Mutating a minibinder against a ketosteroid isomerase-related protein

The target is a ketosteroid isomerase-related protein from Sphingomonadales, possibly a single domain of it. The binder is an 85-residue helical miniprotein.

Target sequence: MTNKEVVEALYAGFAAGDIPAVTALMAEDIEWNEAEGNKLADRSPYIGPHAVVEGVFQRLAEDFEQFEVDIDTIISEGDLVVTEGRYRATARDTGVKINPRIASFWTVKNGKITAFQQHVDTLILAKAVGGPA

Starting binder: SREALRNLLDELVDALRGDPAAFRYVVGAPSPREQRRRARSLPPEAQEVAAFLIVSYRFLVSSGQISEAEFRELAREALAEAEAA

The two are predicted to dock like this:
């Protein structure tokens, strides 16, 4: 698989709710960084697929319903894959709908994702879950 | 997918072998926060499987790919098949 195809497969697995398929694309020592100012950055960096599932994906499921990722642009150069688009979700506790812009930076080596850095409008996310600004 | 969700249910049943009440307790929780809270009472191996299951299930239900009723049916089938074996 090309590096771009690895990242596409990760998004496809996530959209399908196939979390084992998603984590199978991750290196065992993946470094997963949530955007600074995001609630979930409180434990960044997440090291390893299990930390990502327990620290990120589970808390997303608790905080949001209908969490979707719409990707408009994918580009790759060497080990780096960059995606641009939007998250789309409804905050479970408040009912607030959000669609912040994202730019996501993925590092892929030997067919596995070794790093992720999230960039997102964190003010929209923080307000949706009732966190301090 | 439904198949991936069923596989995770089967894995959880296997990890909780000899304790179908623990399986029902976690799977039967009314919310994702409560499912996660209940899963903390499980053995470590089962906690990891439960985390994958909970995330999968909630995203599938939230996206409308399966219903709550379909999930409950799959969970019942997984437990019944394991108890029959």

The site is largely helical. It includes the target's hydrophobic F14, I19, P20 and F57, a short loop at G17 and D18, and a polar flank with Q58, E62 and D63. The binder meets it mainly through helix 4, flanked by helices 1 and 3. All structures and binding outcomes here come from computation, with no experimental measurement behind them. Each step mutates the running best, initially the starting binder.

Step 1. S56->A changes a helix 4 serine that hydrogen bonds to the backbone of target G17. Predicted recognition of the target is far poorer. The variant has no reliable bound model. Alanine differs from serine only by lacking the hydroxyl, which suggests that this bond anchors the helix.

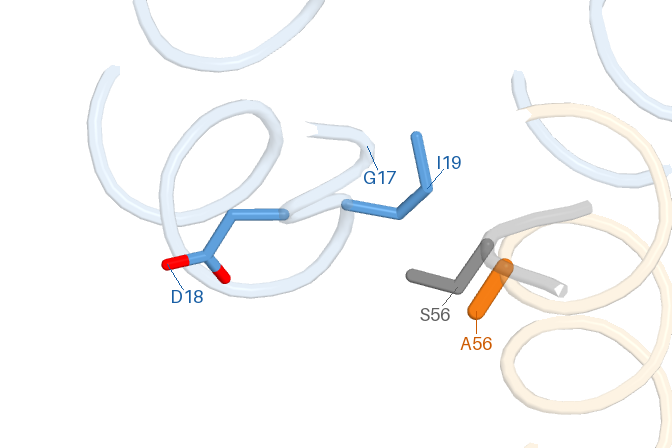
S56->A near target G17, D18 and I19, with the old side chain gray, the new one orange and target residues blue. The close-ups each come from a single predicted structure, whose polar contacts are dashed; some don't hold up in repeat predictions, and the text doesn't count them.

Step 2. I54->R changes a helix 4 residue that only grazes target Q58. The running best is predicted to bind far better than the variant. The complex can no longer be modelled with confidence, and so slight an original contact does not explain why.

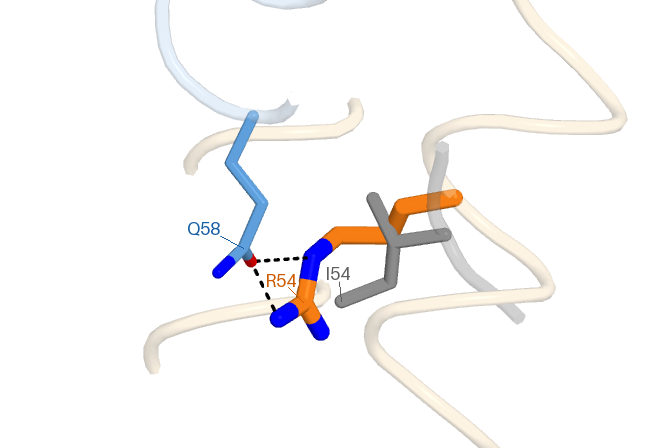
I54->R beside target Q58.

Step 3. L8->D replaces the helix 1 leucine resting on target P20. The predicted outcome is a large loss of affinity. No dependable pose emerges, probably because a short, charged side chain cannot replace leucine against the nonpolar proline ring.

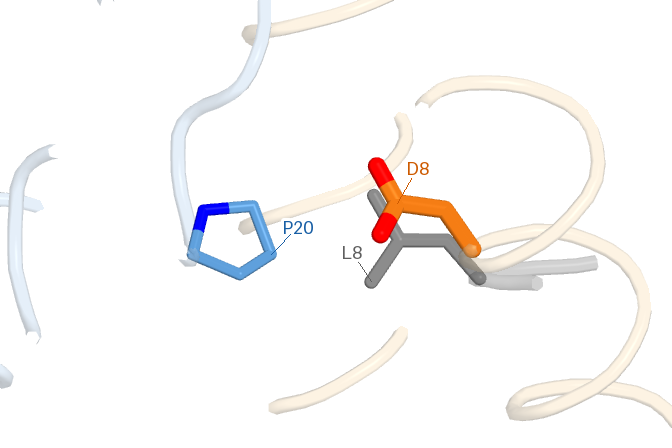
L8->D beside target P20.

Step 4. R58->W changes a helix 4 arginine in light contact with target A61. Predicted recognition improves, and the variant becomes the running best. The tryptophan only brushes target A61 and R92, while binder S62 gains a hydrogen bond to the backbone of target Q66. Removing a positive charge near R92 or reseating the helix may help, since the ring's own contacts explain little.

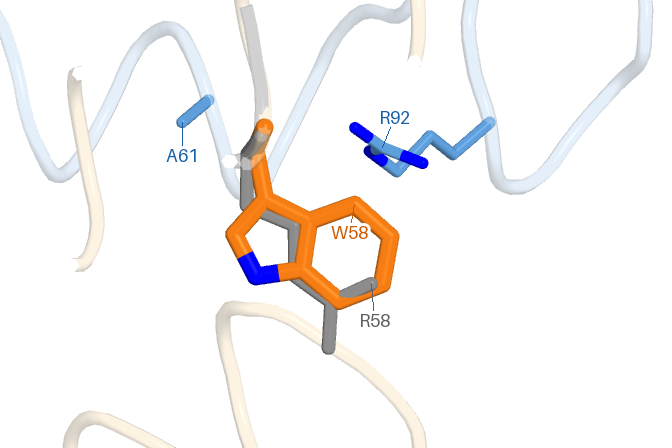
R58->W with target A61 and R92.

Step 5. P32->S + E48->M + F59->E alters helices 3 and 4. The proline lies against target A61, E62 and R92, the glutamate skims target H50, and the phenylalanine presses on target F14 and A61. The better predicted binder is the running best. Binder S32 hydrogen bonds to the target's A61 backbone but leaves E62 and R92, binder M48 rests on target H50, and binder E59 meets target F14, A15 and G17. A charge on that nonpolar patch is a plausible cost, though the mutations are not separated.

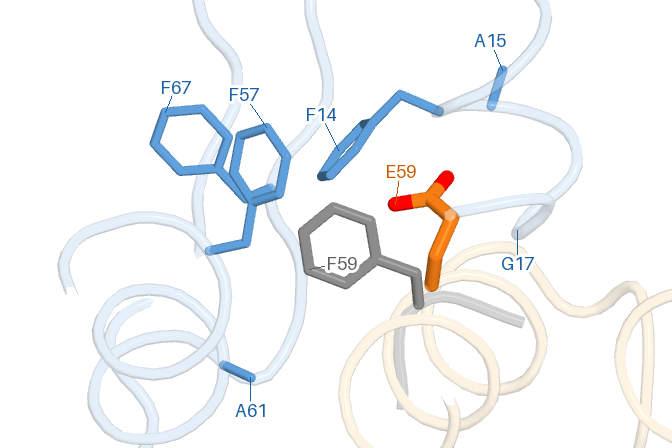
F59->E among target F14, A15, G17, F57, A61 and F67.

Step 6. E83->R reverses a charge in helix 5, where the glutamate has no lasting target contact. Predicted affinity is essentially unchanged, and the mutation is not kept. The arginine also stays clear of the target, likely too distant to matter.

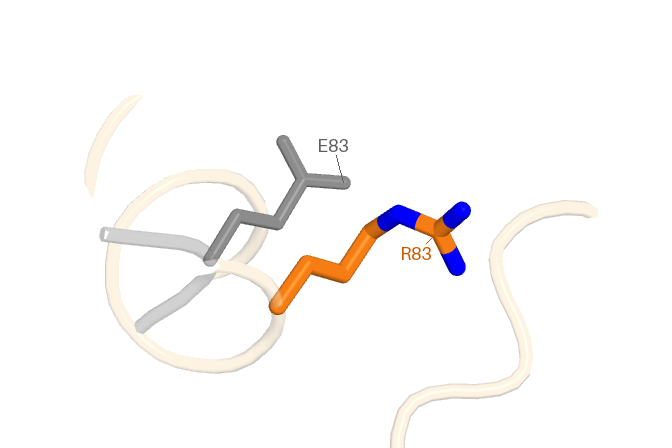
E83->R, with no target residue near enough to draw.

Step 7. L8->F returns to the leucine on target P20. The variant is expected to recognize the target far less well. It yields no trustworthy pose. With aspartate also disfavored, the position seems to need leucine's size and shape as well as its hydrophobicity.

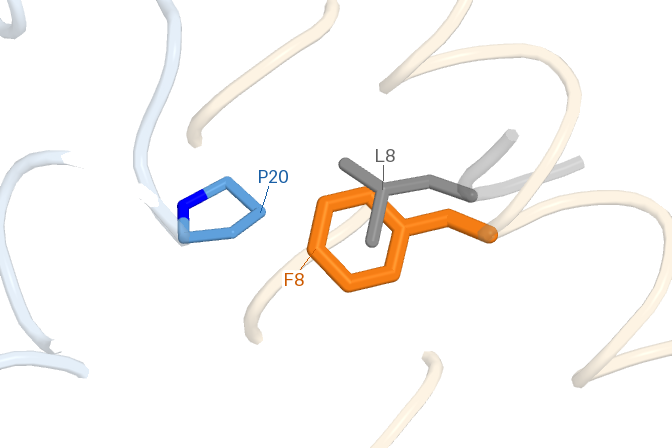
L8->F beside target P20.

Step 8. L8->F + R36->T + S56->Y changes the binder's contacts with target P20 and G17, along with a helix 3 arginine. That arginine lies on target Q58 and forms a salt bridge with E62, close to the like charge of R43. Predictions favor the running best by a wide margin. The variant has no convincing bound model, but L8->F does that alone, so the other mutations cannot be judged.

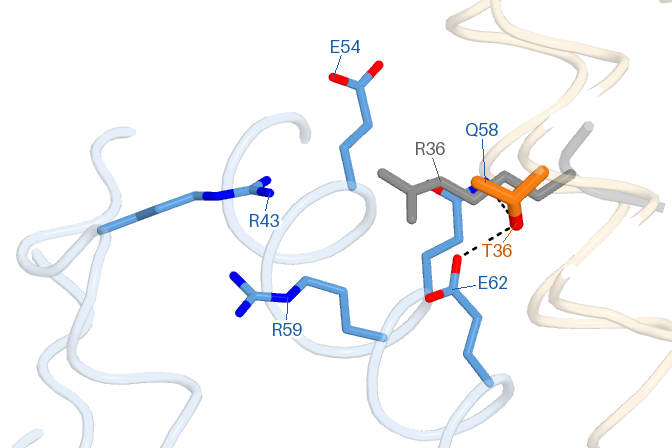
R36->T with target R43, E54, Q58, R59 and E62.

Step 9. S1->A + R33->Q + S56->N changes further hydrogen-bonding residues. Binder S1 bonds backbone to backbone with target A16, and binder S56 holds target G17. Binder R33 bonds to the target's E62 backbone and forms salt bridges with D63 and D93. The prediction is a steep fall in affinity. No pose is reliable. Given step 1, losing S56 could be enough, although this combination cannot establish it.

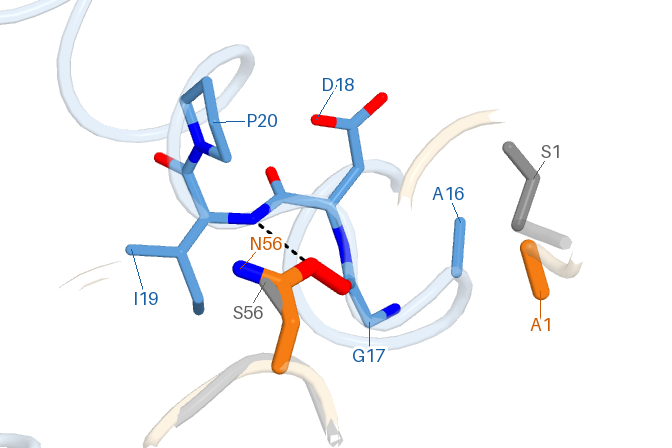
S56->N and S1->A near target A16, G17, D18, I19 and P20.

Step 10. E48->S + F52->Y + I54->Q all lie in helix 4. The phenylalanine covers target I19, P20, T23 and V53, while the glutamate and isoleucine graze target H50 and Q58, respectively. Predicted recognition is far better, and all three mutations join the running best. Binder Y52 keeps the ring's contacts and adds packing and a hydrogen bond with target H50. Binder S48 and Q54 touch the target only lightly. Elsewhere, binder A51 settles on target Q58, binder W58 reaches target L60, and binder R36 bonds to the target's E54 backbone. Tyrosine appears suited to a hydrophobic patch with a polar rim, but the credit belongs to the set.

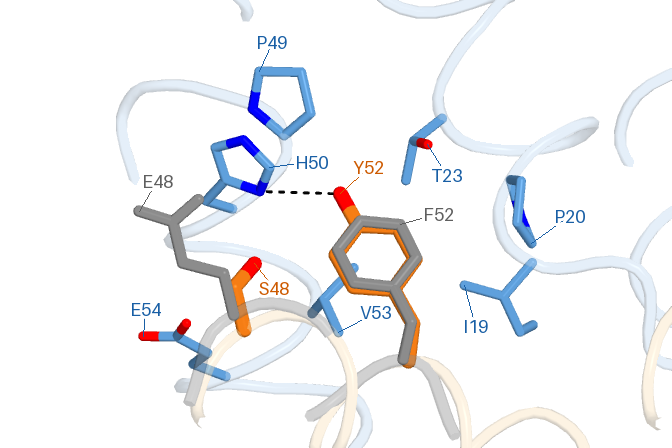
F52->Y and E48->S with target I19, P20, T23, P49, H50, V53 and E54.

Step 11. S1->A + R36->V + S62->W changes the binder's partners for target A16 and E62, plus a helix 4 serine now bonded to the backbones of target Q66 and F67. The running best is by far the stronger predicted binder. Binder A1 only skims target A16, and binder V36 touches target Q58 and E62 without a salt bridge. Binder W62 lies on target E65, Q66 and F67 without hydrogen bonds. Nonpolar contact apparently cannot make up for these polar links together.

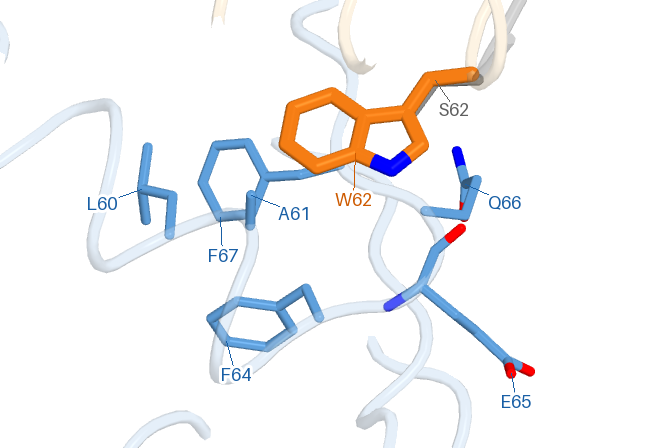
S62->W with target L60, A61, F64, E65, Q66 and F67.

Step 12. A51->N + Y52->F + F59->Y changes the helix 4 alanine on target Q58, the tyrosine bonded to target H50, and the phenylalanine now on target F14, I19 and F67. A large drop in affinity is predicted. Binder N51 hydrogen bonds to target E54 and Q58, but binder F52 loses target H50 and binder Y59 loses target I19. New hydrogen bonds thus need not mean a better design, and any of these mutations could be responsible.

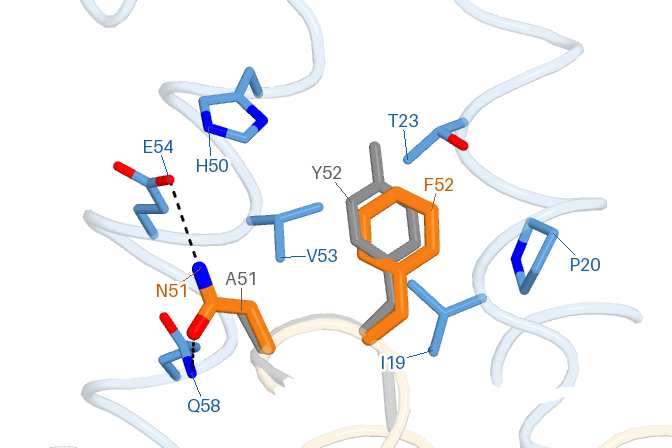
Y52->F and A51->N with target I19, P20, T23, H50, V53, E54 and Q58.

Step 13. A51->Q changes only the alanine against target Q58. Modelled recognition is much weaker. The glutamine still meets Q58, but binder S62 loses its hold on target F67 and binder R36 its bond to target E54. A larger side chain here may shift the helix, which would also fit the asparagine in step 12.

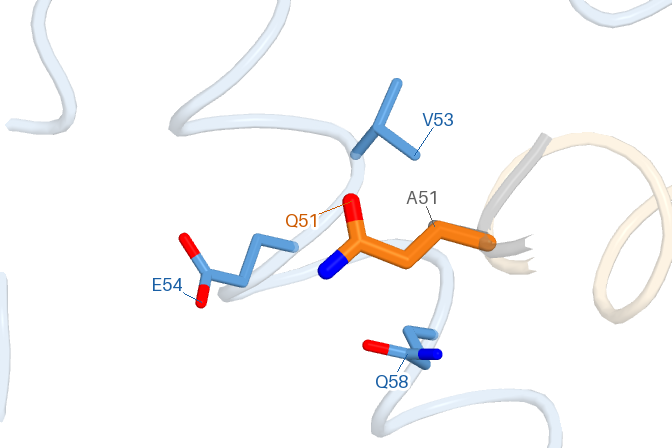
A51->Q with target V53, E54 and Q58.

Step 14. V55->L enlarges the helix 4 valine seated on target I19, F57 and Q58. The running best is expected to bind much better than the variant. Leucine keeps the same partners, but binder Y52 leaves target H50 and hydrogen bonds to T23 instead. The extra bulk probably disturbs a close fit.

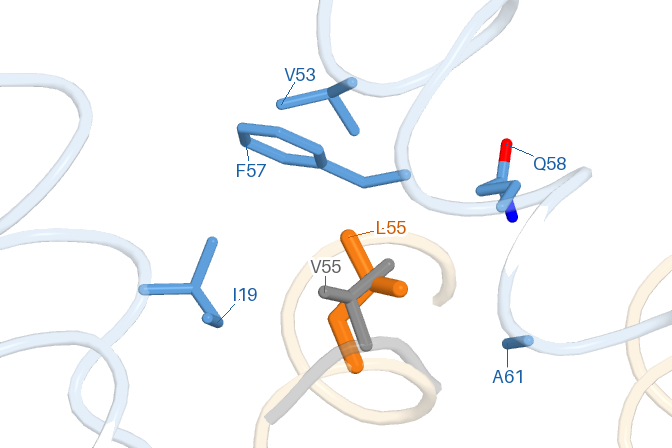
V55->L among target I19, V53, F57, Q58 and A61.

Step 15. R33->N + S56->T + F59->L changes the arginine paired with target D63 and D93, the serine bonded to target G17, and the ring on target F14, I19 and F67. The predicted outcome is a loss of affinity. Binder N33 retains only packing on target E62, and binder L59 trades target F67 for G17. Binder T56 has a hydroxyl yet misses the G17 bond, perhaps because of its added methyl. The share of each mutation is unknown.

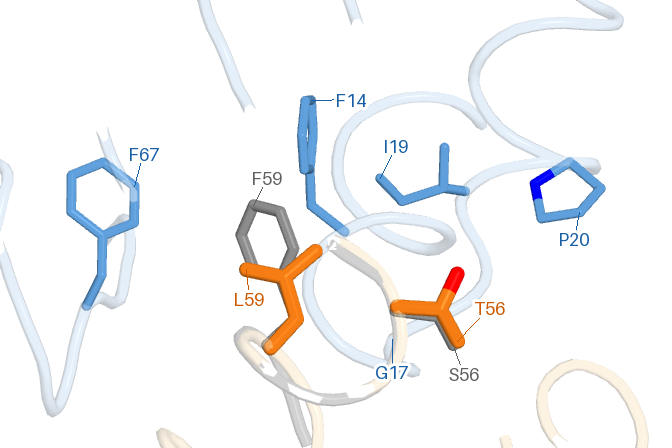
F59->L and S56->T with target F14, G17, I19, P20 and F67.

Step 16. R33->M changes only the arginine that bonds to target E62 and pairs with D63 and D93. Predicted recognition is about intact, and the running best stays. Methionine rests on E62 without the hydrogen bond or salt bridges. These links may add little because water competes for them, which points toward the other mutations in step 15.

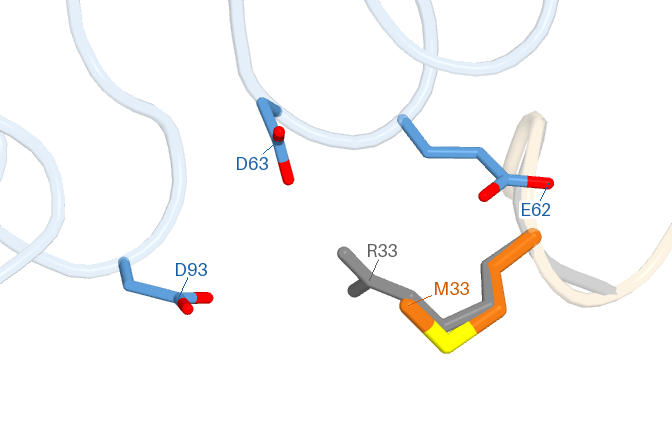
R33->M with target E62, D63 and D93.

The best design overall comes from step 10 and carries E48->S + F52->Y + I54->Q + R58->W. It is predicted to bind far better than the starting binder, with a confidently modelled interface. In that model, binder W58 lies on target L60, A61 and F67 and hydrogen bonds to the F64 backbone.

Final binder: SREALRNLLDELVDALRGDPAAFRYVVGAPSPREQRRRARSLPPEAQSVAAYLQVSYWFLVSSGQISEAEFRELAREALAEAEAA

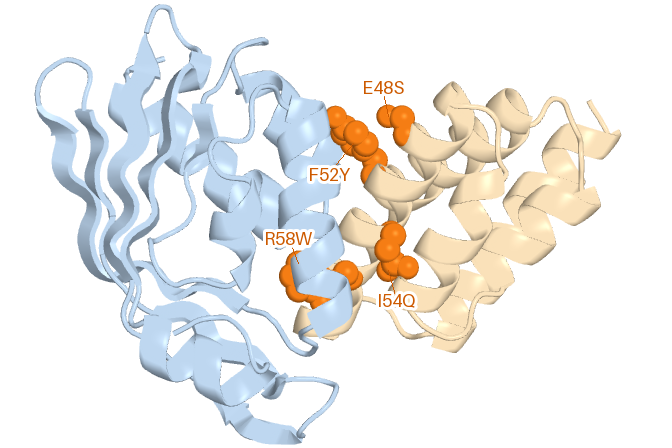
The final complex, with the target pale blue, the binder pale orange and the side chains that differ from the start as orange spheres.

For this target, the predictions favor a closely fitted helix 4, with binder A51 against target Q58, binder V55 on target I19 and F57, and binder S56 bonded to the target's G17 backbone. They also favor leucine at binder position 8, over target P20, and tryptophan at binder position 58. Less certainly, because the evidence comes from combined mutations, they favor binder Y52 reaching target H50, binder F59 on target F14, binder S62 bonded to the target's Q66 and F67 backbone, and binder R36 paired with target E62.

In the binder, the predictions argue against added bulk at positions 8, 51 and 55, aspartate at 8, arginine at 54 and replacement of S56. Positions 33 and 83 each tolerate the single substitution tried. The shape of the central helix and its hydrogen bonds appear to matter more than the salt bridges to target D63 and D93.